# A nanobody against the Gorganvirus head-tail joining protein

A glutamine sits in a short helical stretch of the Gorganvirus head-tail joining protein, with a threonine just before it and a glutamate two residues on. This patch and the neighbouring strands form the site for a 113-residue nanobody. All structures and binding outcomes here are computed, and none has been measured in the lab.

Target: MSRKLSVLNGVTKAIAKTGELLTITRTTTVSDPDKPTLPGQTVVKSFDAMGYIYPKTFWDAGNSQVVSITMVIIDSTQCEFVTQPGDVITDGRGQSFKLLEAQHPRLEGDDMVYIHQVASV

Starting nanobody: DVQLQASGGGSVQAGGSLRLSCVASQNLSSKYLLGWYRQVPGSQRERVALIYGSPTRYAGSVEGRFTISRDNAKNSIYLQMNNLKPEDSAVYYCRAFYGKSYWGQGTQVTVSS

Predicted complex (target, then binder):
């Protein structure tokens, strides 16, 4: 087993051990192109997947300061679609977070996890 | 490919109990997100209960009354349904998900008032 695969397997096992079941929801508006003046129809898709919400700090050299942001890491094998900015995750307590900037590390051509910065809704 | 066989449905009076079983054709490893869903004719299939390793999640309408569990040695998942209500009448389907969904054929639950 390569070192990259071993590390990513470790991350997935950590999500299984320390994470929680999250509900991921995507809301889209679908319009009839032949009737552009009518209001669009709302479509909601959702699924559940294991994930882990955590803080991340980094040095922002442009502003000479430490920045703290909230991140989520999600087990991609449990996702019915690839997560994207604008999707909403809801934890078991009912707290919601909007997915922001995505970082999907690939290993041998496959996404093992989906990683996003998040903002409280 | 995983094949799932659901069983244990039947007719009961309100307040009764049933236990659903779902047997997989192969070992259900810890990687599968497992669950029970239900559907009445003309409606979308709705999520009832999920299990992934130890964590579980339930629909609000069944929380406290239904319990999902798994037995890895028997390649099985279960749904214990207590204090059944007429609103619980539906076809119940088991599901295993890992990159792809695998569904059981369903088992009918009918709760009479």
């Amino acid at each position: 087993m390569s070192r990259k695969l071993s590390v990513l397997n470790g991350v997935t096992k950590a999500i299984a051990k320390t994470g929680e079941l999250l509900t991921i929801t995507r809301t889209t508006t679908v319009s009839d192109p032949d009737k552009p003046t009518l209001p669009g129809q709302t479509v909601v898709k959702s699924f559940d997947a294991m994930g882990y919400i955590y803080p991340k700090t980094f040095w922002d050299a442009g502003n000479s300061q430490v920045v703290s942001i909230t991140m989520v890491i999600i087990d991609s094998t449990q996702c019915e679609f690839v997560t994207q900015p604008g999707d909403v995750i809801t934890d078991g307590r009912g707290q919601s977070f909007k997915l922001l900037e995505a970082q999907h590390p690939r290993l041998e051509g496959d996404d093992m996890v989906y990683i996003h910065q998040v903002a409280s809704v | 490919d995983v094949q799932l066989q659901a069983s244990g449905g039947g007719s009961v009076q309100a307040g009764g109990s049933l236990r659903l079983s779902c047997v997989a054709s192969q070992n259900l490893s810890s990687k599968y997100l497992l669950g029970w869903y239900r559907q009445v004719p003309g409606s979308q299939r709705e999520r009832v209960a999920l299990i992934y390793g130890s964590p579980t999640r339930y629909a609000g309408s069944v929380e406290g009354r239904f319990t999902i569990s798994r037995d890895n040695a028997k390649n099985s998942i279960y749904l214990q349904m207590n204090n059944l209500k007429p609103e619980d009448s539906a076809v119940y389907y088991c599901r295993a998900f890992y990159g792809k969904s695998y569904w059981g054929q369903g088992t009918q639950v009918t709760v009479s008032s």

Numbering runs sequentially along each chain rather than by an antibody scheme, and every substitution is in the nanobody.

In the starting model, CDR3 lies along target residues Thr77 to Glu80, and CDR2 covers the target's Leu21 and Met50. The nanobody's Arg47 and Arg57 form salt bridges with target Asp48, and its Arg95 forms one with target Glu80.

## Arginine 57 to leucine, arginine 95 to asparagine, phenylalanine 97 to valine, tyrosine 98 to threonine

Under these substitutions, predicted binding is worse than at the start. The mutant has no reliable placement on the target. Two salt-bridging arginines and two packing rings disappear together, so no single loss can be blamed.

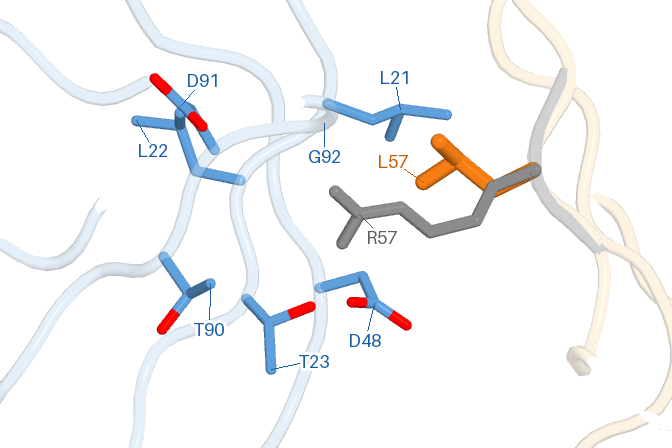
Arginine 57 to leucine, laid onto the earlier pose near target Leu21, Thr23 and Asp48, with the old side chain gray, the new one orange and target residues blue. Only one of the repeated predictions is pictured each time, with dashes for its possible hydrogen bonds; some don't hold up in repeat predictions, and the text doesn't count them.

## Glycine 99 to tyrosine

The Tyr99 mutant is predicted to be a far stronger binder and becomes the best design so far. Gly99 offers only a backbone hydrogen bond to target Thr77. Tyrosine keeps that bond and rests its ring against the threonine. The added packing probably explains the gain, which comes even as the nanobody's Tyr52 loses its contact with target Ala16 and its hydrogen bond to target Gln78.

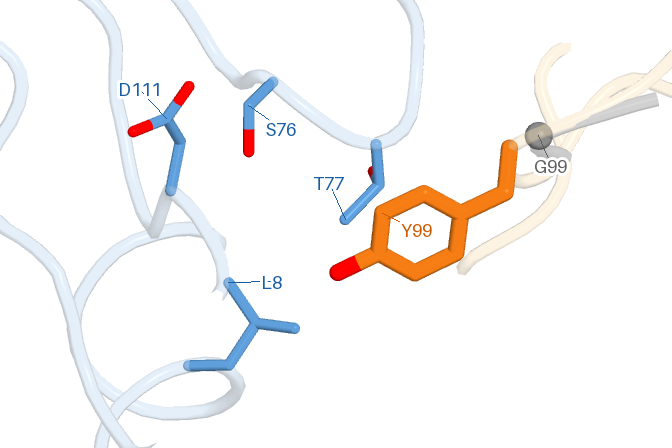
Glycine 99 to tyrosine, with target Ser76 and Thr77.

## Arginine 57 to isoleucine

With Ile57 in CDR2, the nanobody roughly matches the best design so far in modelled binding, and the substitution is not kept. Arg57 hydrogen-bonds to the target's Thr23 and Leu21 backbone, pairs with its Asp48, and packs against Leu21. Isoleucine retains only the packing, while the nanobody's Pro55 and Tyr52 pick up contacts with target Leu21 and Ala16, respectively. The polar bonds seem replaceable.

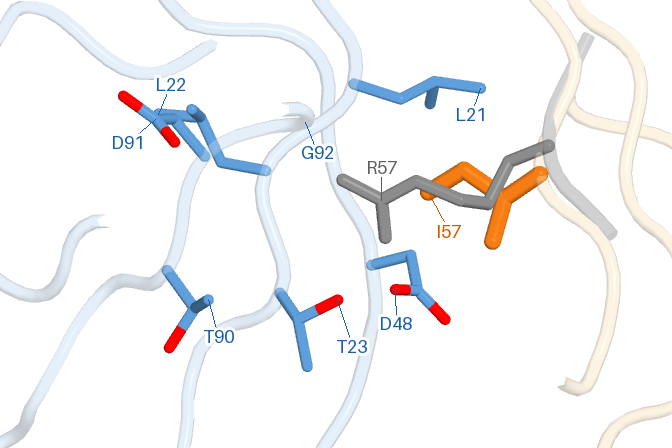
Arginine 57 to isoleucine, with target Leu21, Thr23 and Asp48.

## Leucine 33 to isoleucine, proline 55 to arginine, phenylalanine 97 to alanine, tyrosine 99 to glycine

This mutant is expected to bind far less tightly than the best design so far. The pose shifts, with Ile33 reaching target Leu21 and Ala49 and Arg55 bonding to the target backbone around Lys17. Meanwhile, Ala97 and Gly99 give up the ring packing along target Thr77 to Glu80. The new contacts apparently do not compensate, though the four effects cannot be separated.

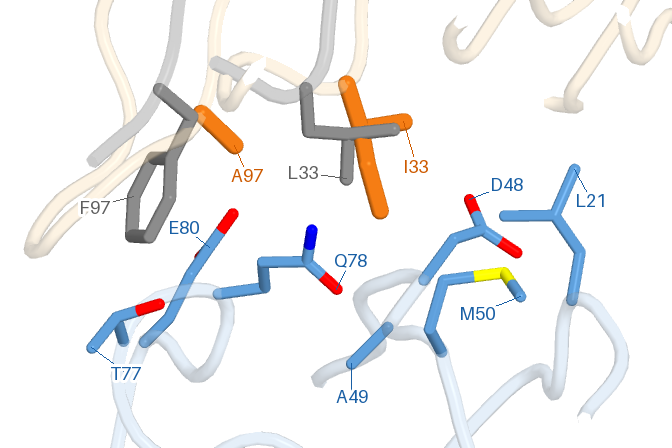
Leucine 33 to isoleucine and phenylalanine 97 to alanine, with target Leu21, Ala49, Gln78 and Glu80.

## Arginine 57 to glycine

Against the target, the Gly57 form is predicted to perform worse than the best design so far. Like isoleucine, glycine loses the polar bonds, but it also only grazes target Leu21. The nanobody's Leu50 now contacts that leucine, yet the comparison suggests that position 57 needs to supply some cover of its own.

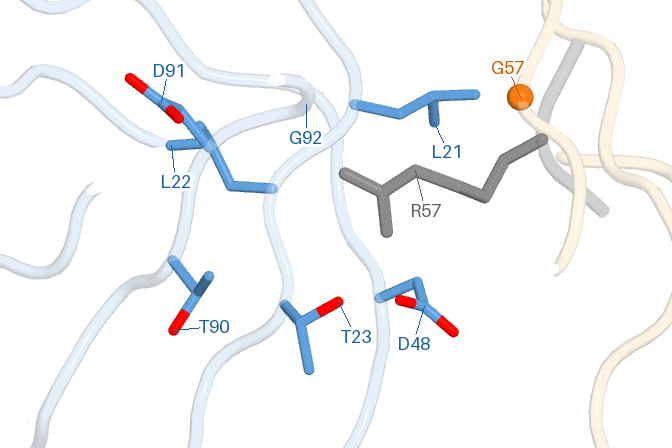
Arginine 57 to glycine, with target Leu21, Thr23 and Asp48.

## Tyrosine 52 to alanine

With Ala52, computed binding is better, making this the best design so far. The tyrosine lies against target Met50 and Gln78, whereas alanine touches Met50 and Leu21. Removing the ring may let CDR2 settle more comfortably on this nonpolar patch. Framework Arg47 stops packing against target Asp48.

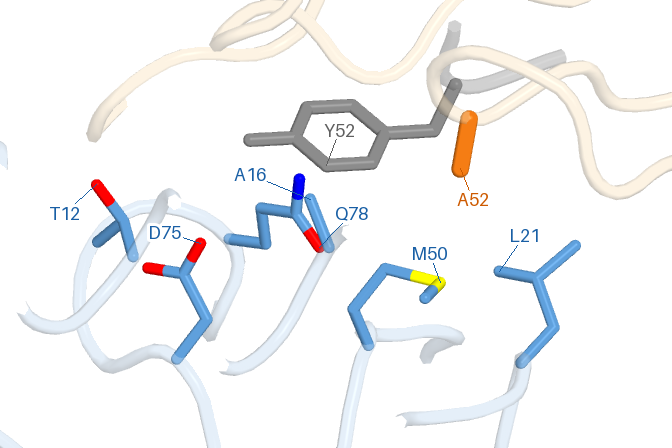
Tyrosine 52 to alanine, with target Leu21, Met50 and Gln78.

## Lysine 31 to serine, alanine 52 to isoleucine, arginine 57 to alanine, phenylalanine 97 to glutamate

This mutant is modelled as a far weaker binder and finds no convincing pose. Glu97 would put a negative charge beside target Glu80, Ile52 restores bulk, and Ala57 offers target Leu21 little cover. Any of these could contribute.

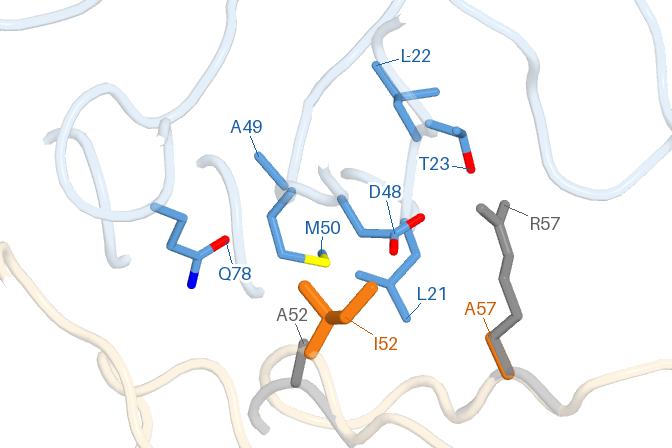
Arginine 57 to alanine and alanine 52 to isoleucine, laid onto the earlier pose near target Leu21, Asp48 and Met50.

## Arginine 95 to leucine

The Leu95 mutant underperforms the best design so far in predicted binding. The salt bridge to target Glu80 is gone, and leucine makes no lasting contact in its place. Despite small gains by the nanobody's Arg47 and Arg57, this charge pair appears to matter.

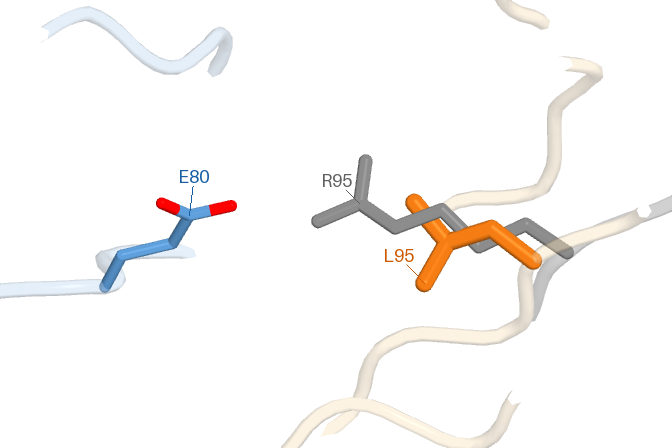
Arginine 95 to leucine, with target Glu80.

## Tyrosine 98 to histidine

The His98 mutant is expected to bind about as well as the best design so far and is not carried forward. Histidine preserves the packing on target Thr77 and adds a hydrogen bond to it. The backbone of the nanobody's Lys31 also bonds to target Gln78, but these additions bring no clear benefit.

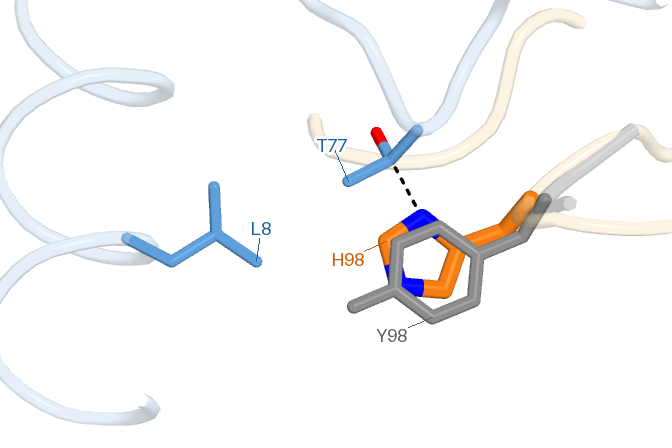
Tyrosine 98 to histidine, with target Leu8 and Thr77.

## Leucine 50 to phenylalanine, arginine 95 to tyrosine, phenylalanine 97 to tryptophan, tyrosine 98 to isoleucine

This form performs far worse in the prediction, with no dependable pose. It removes the salt bridge to target Glu80 and enlarges the side chains facing target Asp48 and Gln78. Lost charge pairing and crowding are both plausible causes.

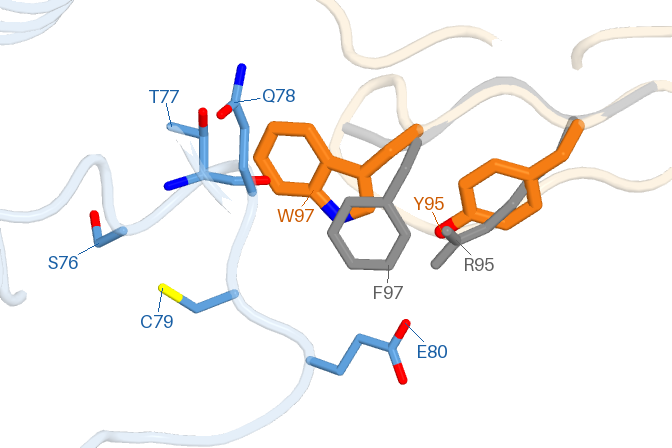
Phenylalanine 97 to tryptophan and arginine 95 to tyrosine, laid onto the earlier pose near target Thr77 to Glu80.

## Serine 30 to aspartate, lysine 31 to leucine, glycine 53 to asparagine, tyrosine 98 to arginine

Under these substitutions, predicted binding improves, and all four enter the best design so far. In CDR1, Lys31 only brushes target Thr77 and Gln78, whereas Leu31 packs against target Lys13 and bonds to Gln78 through its backbone. Asn53 adds a hydrogen bond to the backbone of target Ala16. Arg98 keeps the packing on target Thr77 and also bonds to it. Asp30, like the serine, makes no stable contact. This mutant alone cannot apportion the credit.

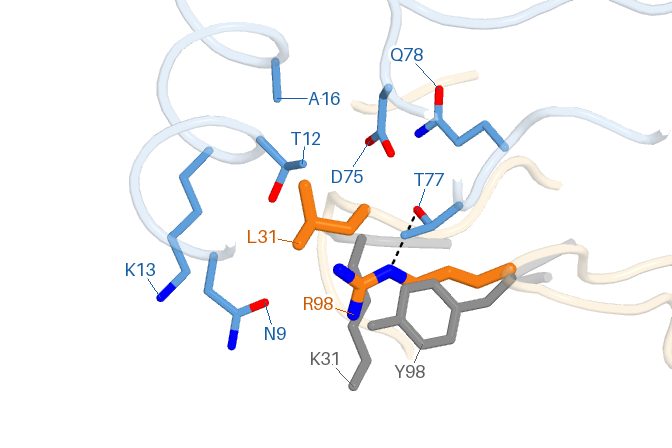
Lysine 31 to leucine and tyrosine 98 to arginine, with target Lys13, Thr77 and Gln78.

## Leucine 31 to threonine, leucine 33 to serine, proline 55 to tyrosine, arginine 57 to tryptophan

This mutant is a far weaker binder by computation and cannot be placed with confidence. CDR1 loses the leucines that touch target Lys13 and Gln78, while CDR2 must fit two large rings near target Leu21. Either could upset the fit.

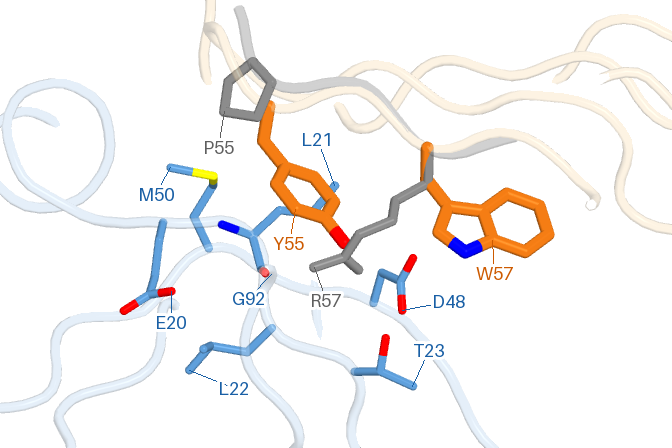
Arginine 57 to tryptophan and proline 55 to tyrosine, laid onto the earlier pose near target Leu21, Asp48 and Met50.

## Phenylalanine 97 to arginine

The Arg97 mutant roughly equals the best design so far in modelled binding, and Phe97 stays. Arginine still packs along target Gln78 and Glu80, and trades packing on target Cys79 for a hydrogen bond to its backbone. A long side chain can apparently stand in for the ring. The nanobody's Arg98 switches from target Thr77 to hydrogen bonds with target Asn9 and Thr12.

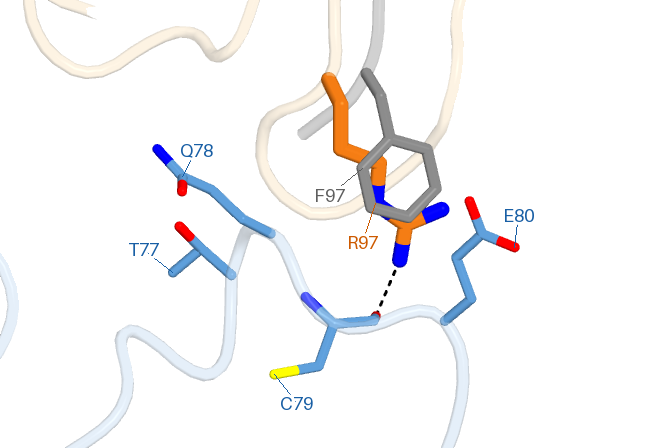
Phenylalanine 97 to arginine, with target Gln78, Cys79 and Glu80.

## Leucine 33 to valine, proline 55 to histidine, arginine 95 to tyrosine, phenylalanine 97 to tryptophan

This mutant is expected to bind far less tightly, and its pose is uncertain. Tyr95 and Trp97 again appear together, removing the salt bridge to target Glu80 and adding bulk beside it. That pair is suspect, but has not been tested in isolation.

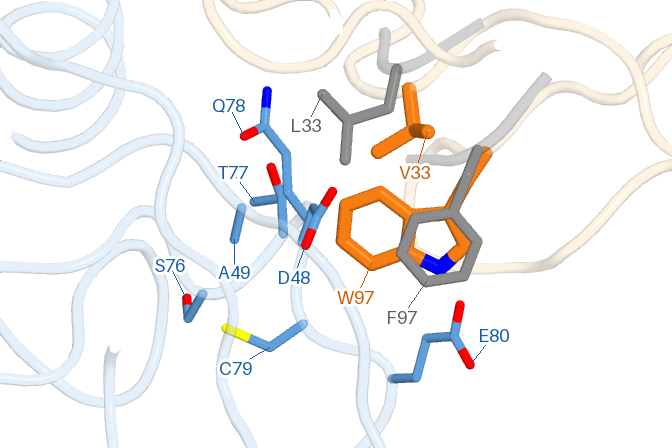
Phenylalanine 97 to tryptophan and leucine 33 to valine, laid onto the earlier pose near target Asp48, Gln78 and Glu80.

## Leucine 31 to glycine

The Gly31 form is predicted to perform on a par with the best design so far, which keeps its leucine. Packing against target Lys13 disappears, but the backbone hydrogen bond to target Gln78 survives. The side chain itself seems to contribute little.

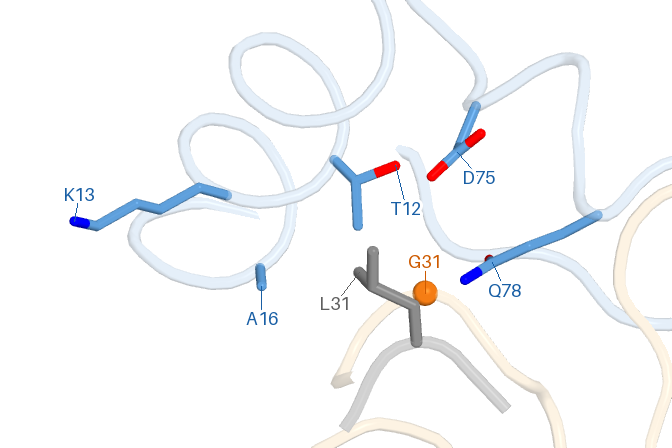
Leucine 31 to glycine, with target Lys13 and Gln78.

## Leucine 31 to tyrosine

With Tyr31, computed binding is far worse, and no credible pose emerges. Since glycine is tolerated, lost leucine packing is an unlikely cause. More probably, the rigid ring does not fit between target Lys13 and Gln78.

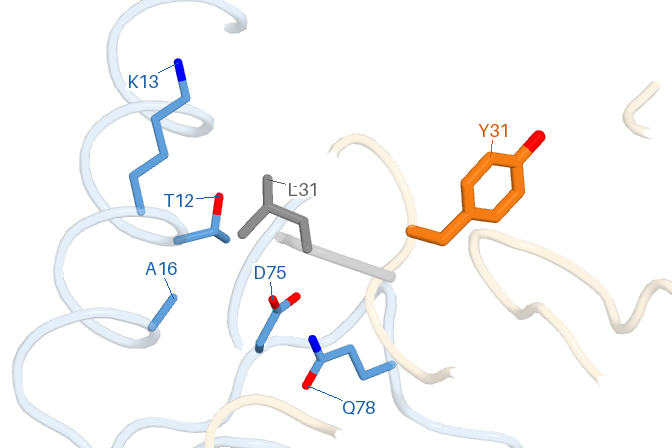
Leucine 31 to tyrosine, laid onto the earlier pose near target Lys13 and Gln78.

## Arginine 98 to tyrosine

The Tyr98 mutant is predicted to be a far weaker binder. Tyrosine still packs on target Thr77 but loses the hydrogen bond. This reversion shows that arginine matters in the present design, although the bond is an incomplete explanation: His98 made one without benefit, and the Arg97 mutant traded it away without cost.

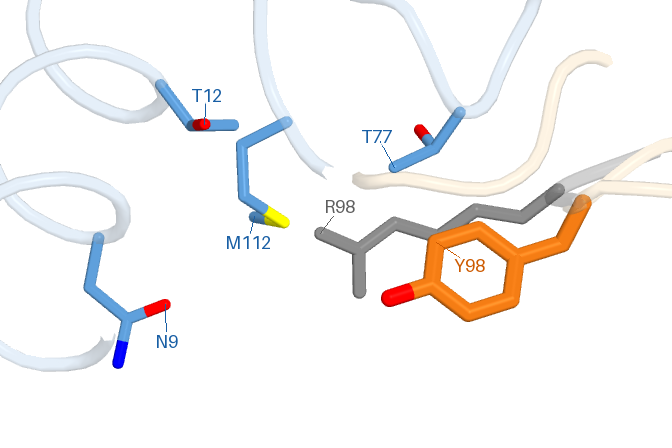
Arginine 98 to tyrosine, with target Asn9, Thr12 and Thr77.

## Leucine 31 to isoleucine

The Ile31 mutant falls far short of the best design so far in modelled binding. It loses both the packing on target Lys13 and the backbone bond to target Gln78, and the nanobody's Tyr32 meets the Lys13 helix instead. Its Phe97 also lets go of target Cys79 and Glu80. Branching next to the backbone may distort CDR1 in a way that leucine and glycine do not.

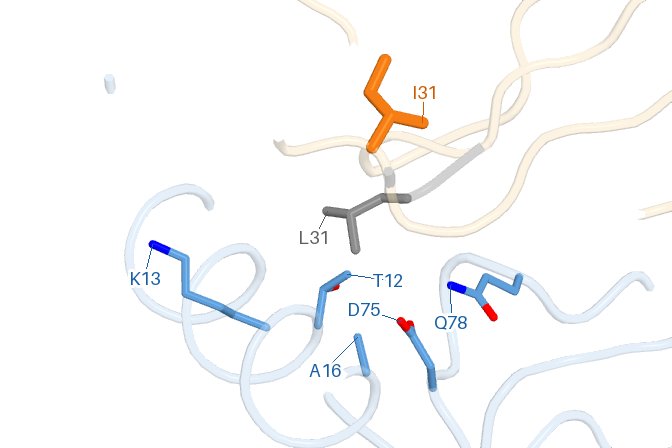
Leucine 31 to isoleucine, with target Lys13, Ala16 and Gln78.

## Leucine 33 to phenylalanine, leucine 50 to histidine, arginine 57 to glycine, tyrosine 99 to isoleucine

This mutant is expected to bind far less tightly and has no well-defined pose. Gly57 was already unfavorable alone, and here the side chains packing on target Gln78, Asp48 and Thr77 change too. Their separate effects are unknown.

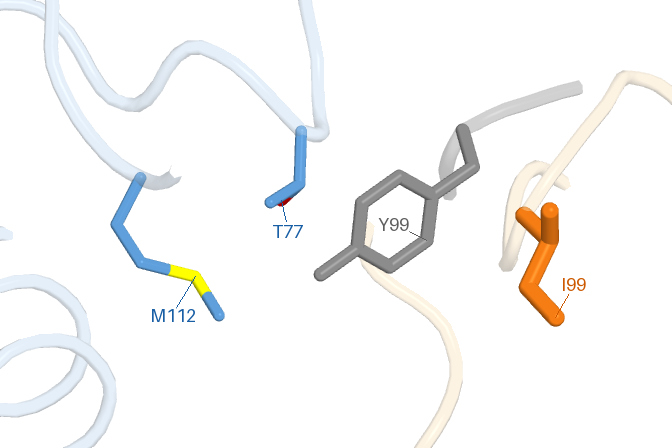
Tyrosine 99 to isoleucine, laid onto the earlier pose near target Thr77 and Met112.

## The resulting design

The best design overall carries serine 30 to aspartate, lysine 31 to leucine, tyrosine 52 to alanine, glycine 53 to asparagine, tyrosine 98 to arginine and glycine 99 to tyrosine. Its interface is confidently modelled, and it is predicted to bind far better than the starting nanobody.

Final nanobody: DVQLQASGGGSVQAGGSLRLSCVASQNLSDLYLLGWYRQVPGSQRERVALIANSPTRYAGSVEGRFTISRDNAKNSIYLQMNNLKPEDSAVYYCRAFRYKSYWGQGTQVTVSS

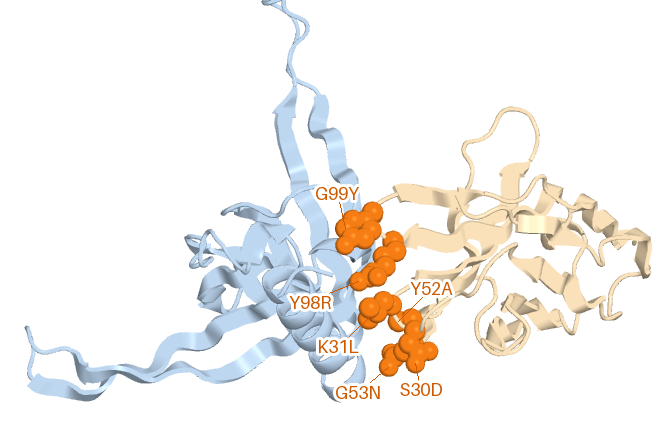
The final complex, with the target pale blue, the nanobody pale orange and side chains that differ from the start shown as orange spheres.

## What this target wants

The predictions favor a CDR3 that covers target Thr77 to Glu80. That means tyrosine at nanobody position 99, arginine at 98, phenylalanine or arginine at 97, and arginine at 95 to pair with target Glu80.

Over target Leu21 and Met50, they favor a small residue at nanobody position 52 and a side chain at 57 large enough to pack, such as arginine or isoleucine. At position 31, leucine and glycine both preserve the backbone bond to target Gln78.

The predictions argue against tyrosine or isoleucine at 31, glycine at 57, an uncharged leucine at 95 and a return to tyrosine at 98. Every mutant that replaced four established contact residues at once also fared worse in the models.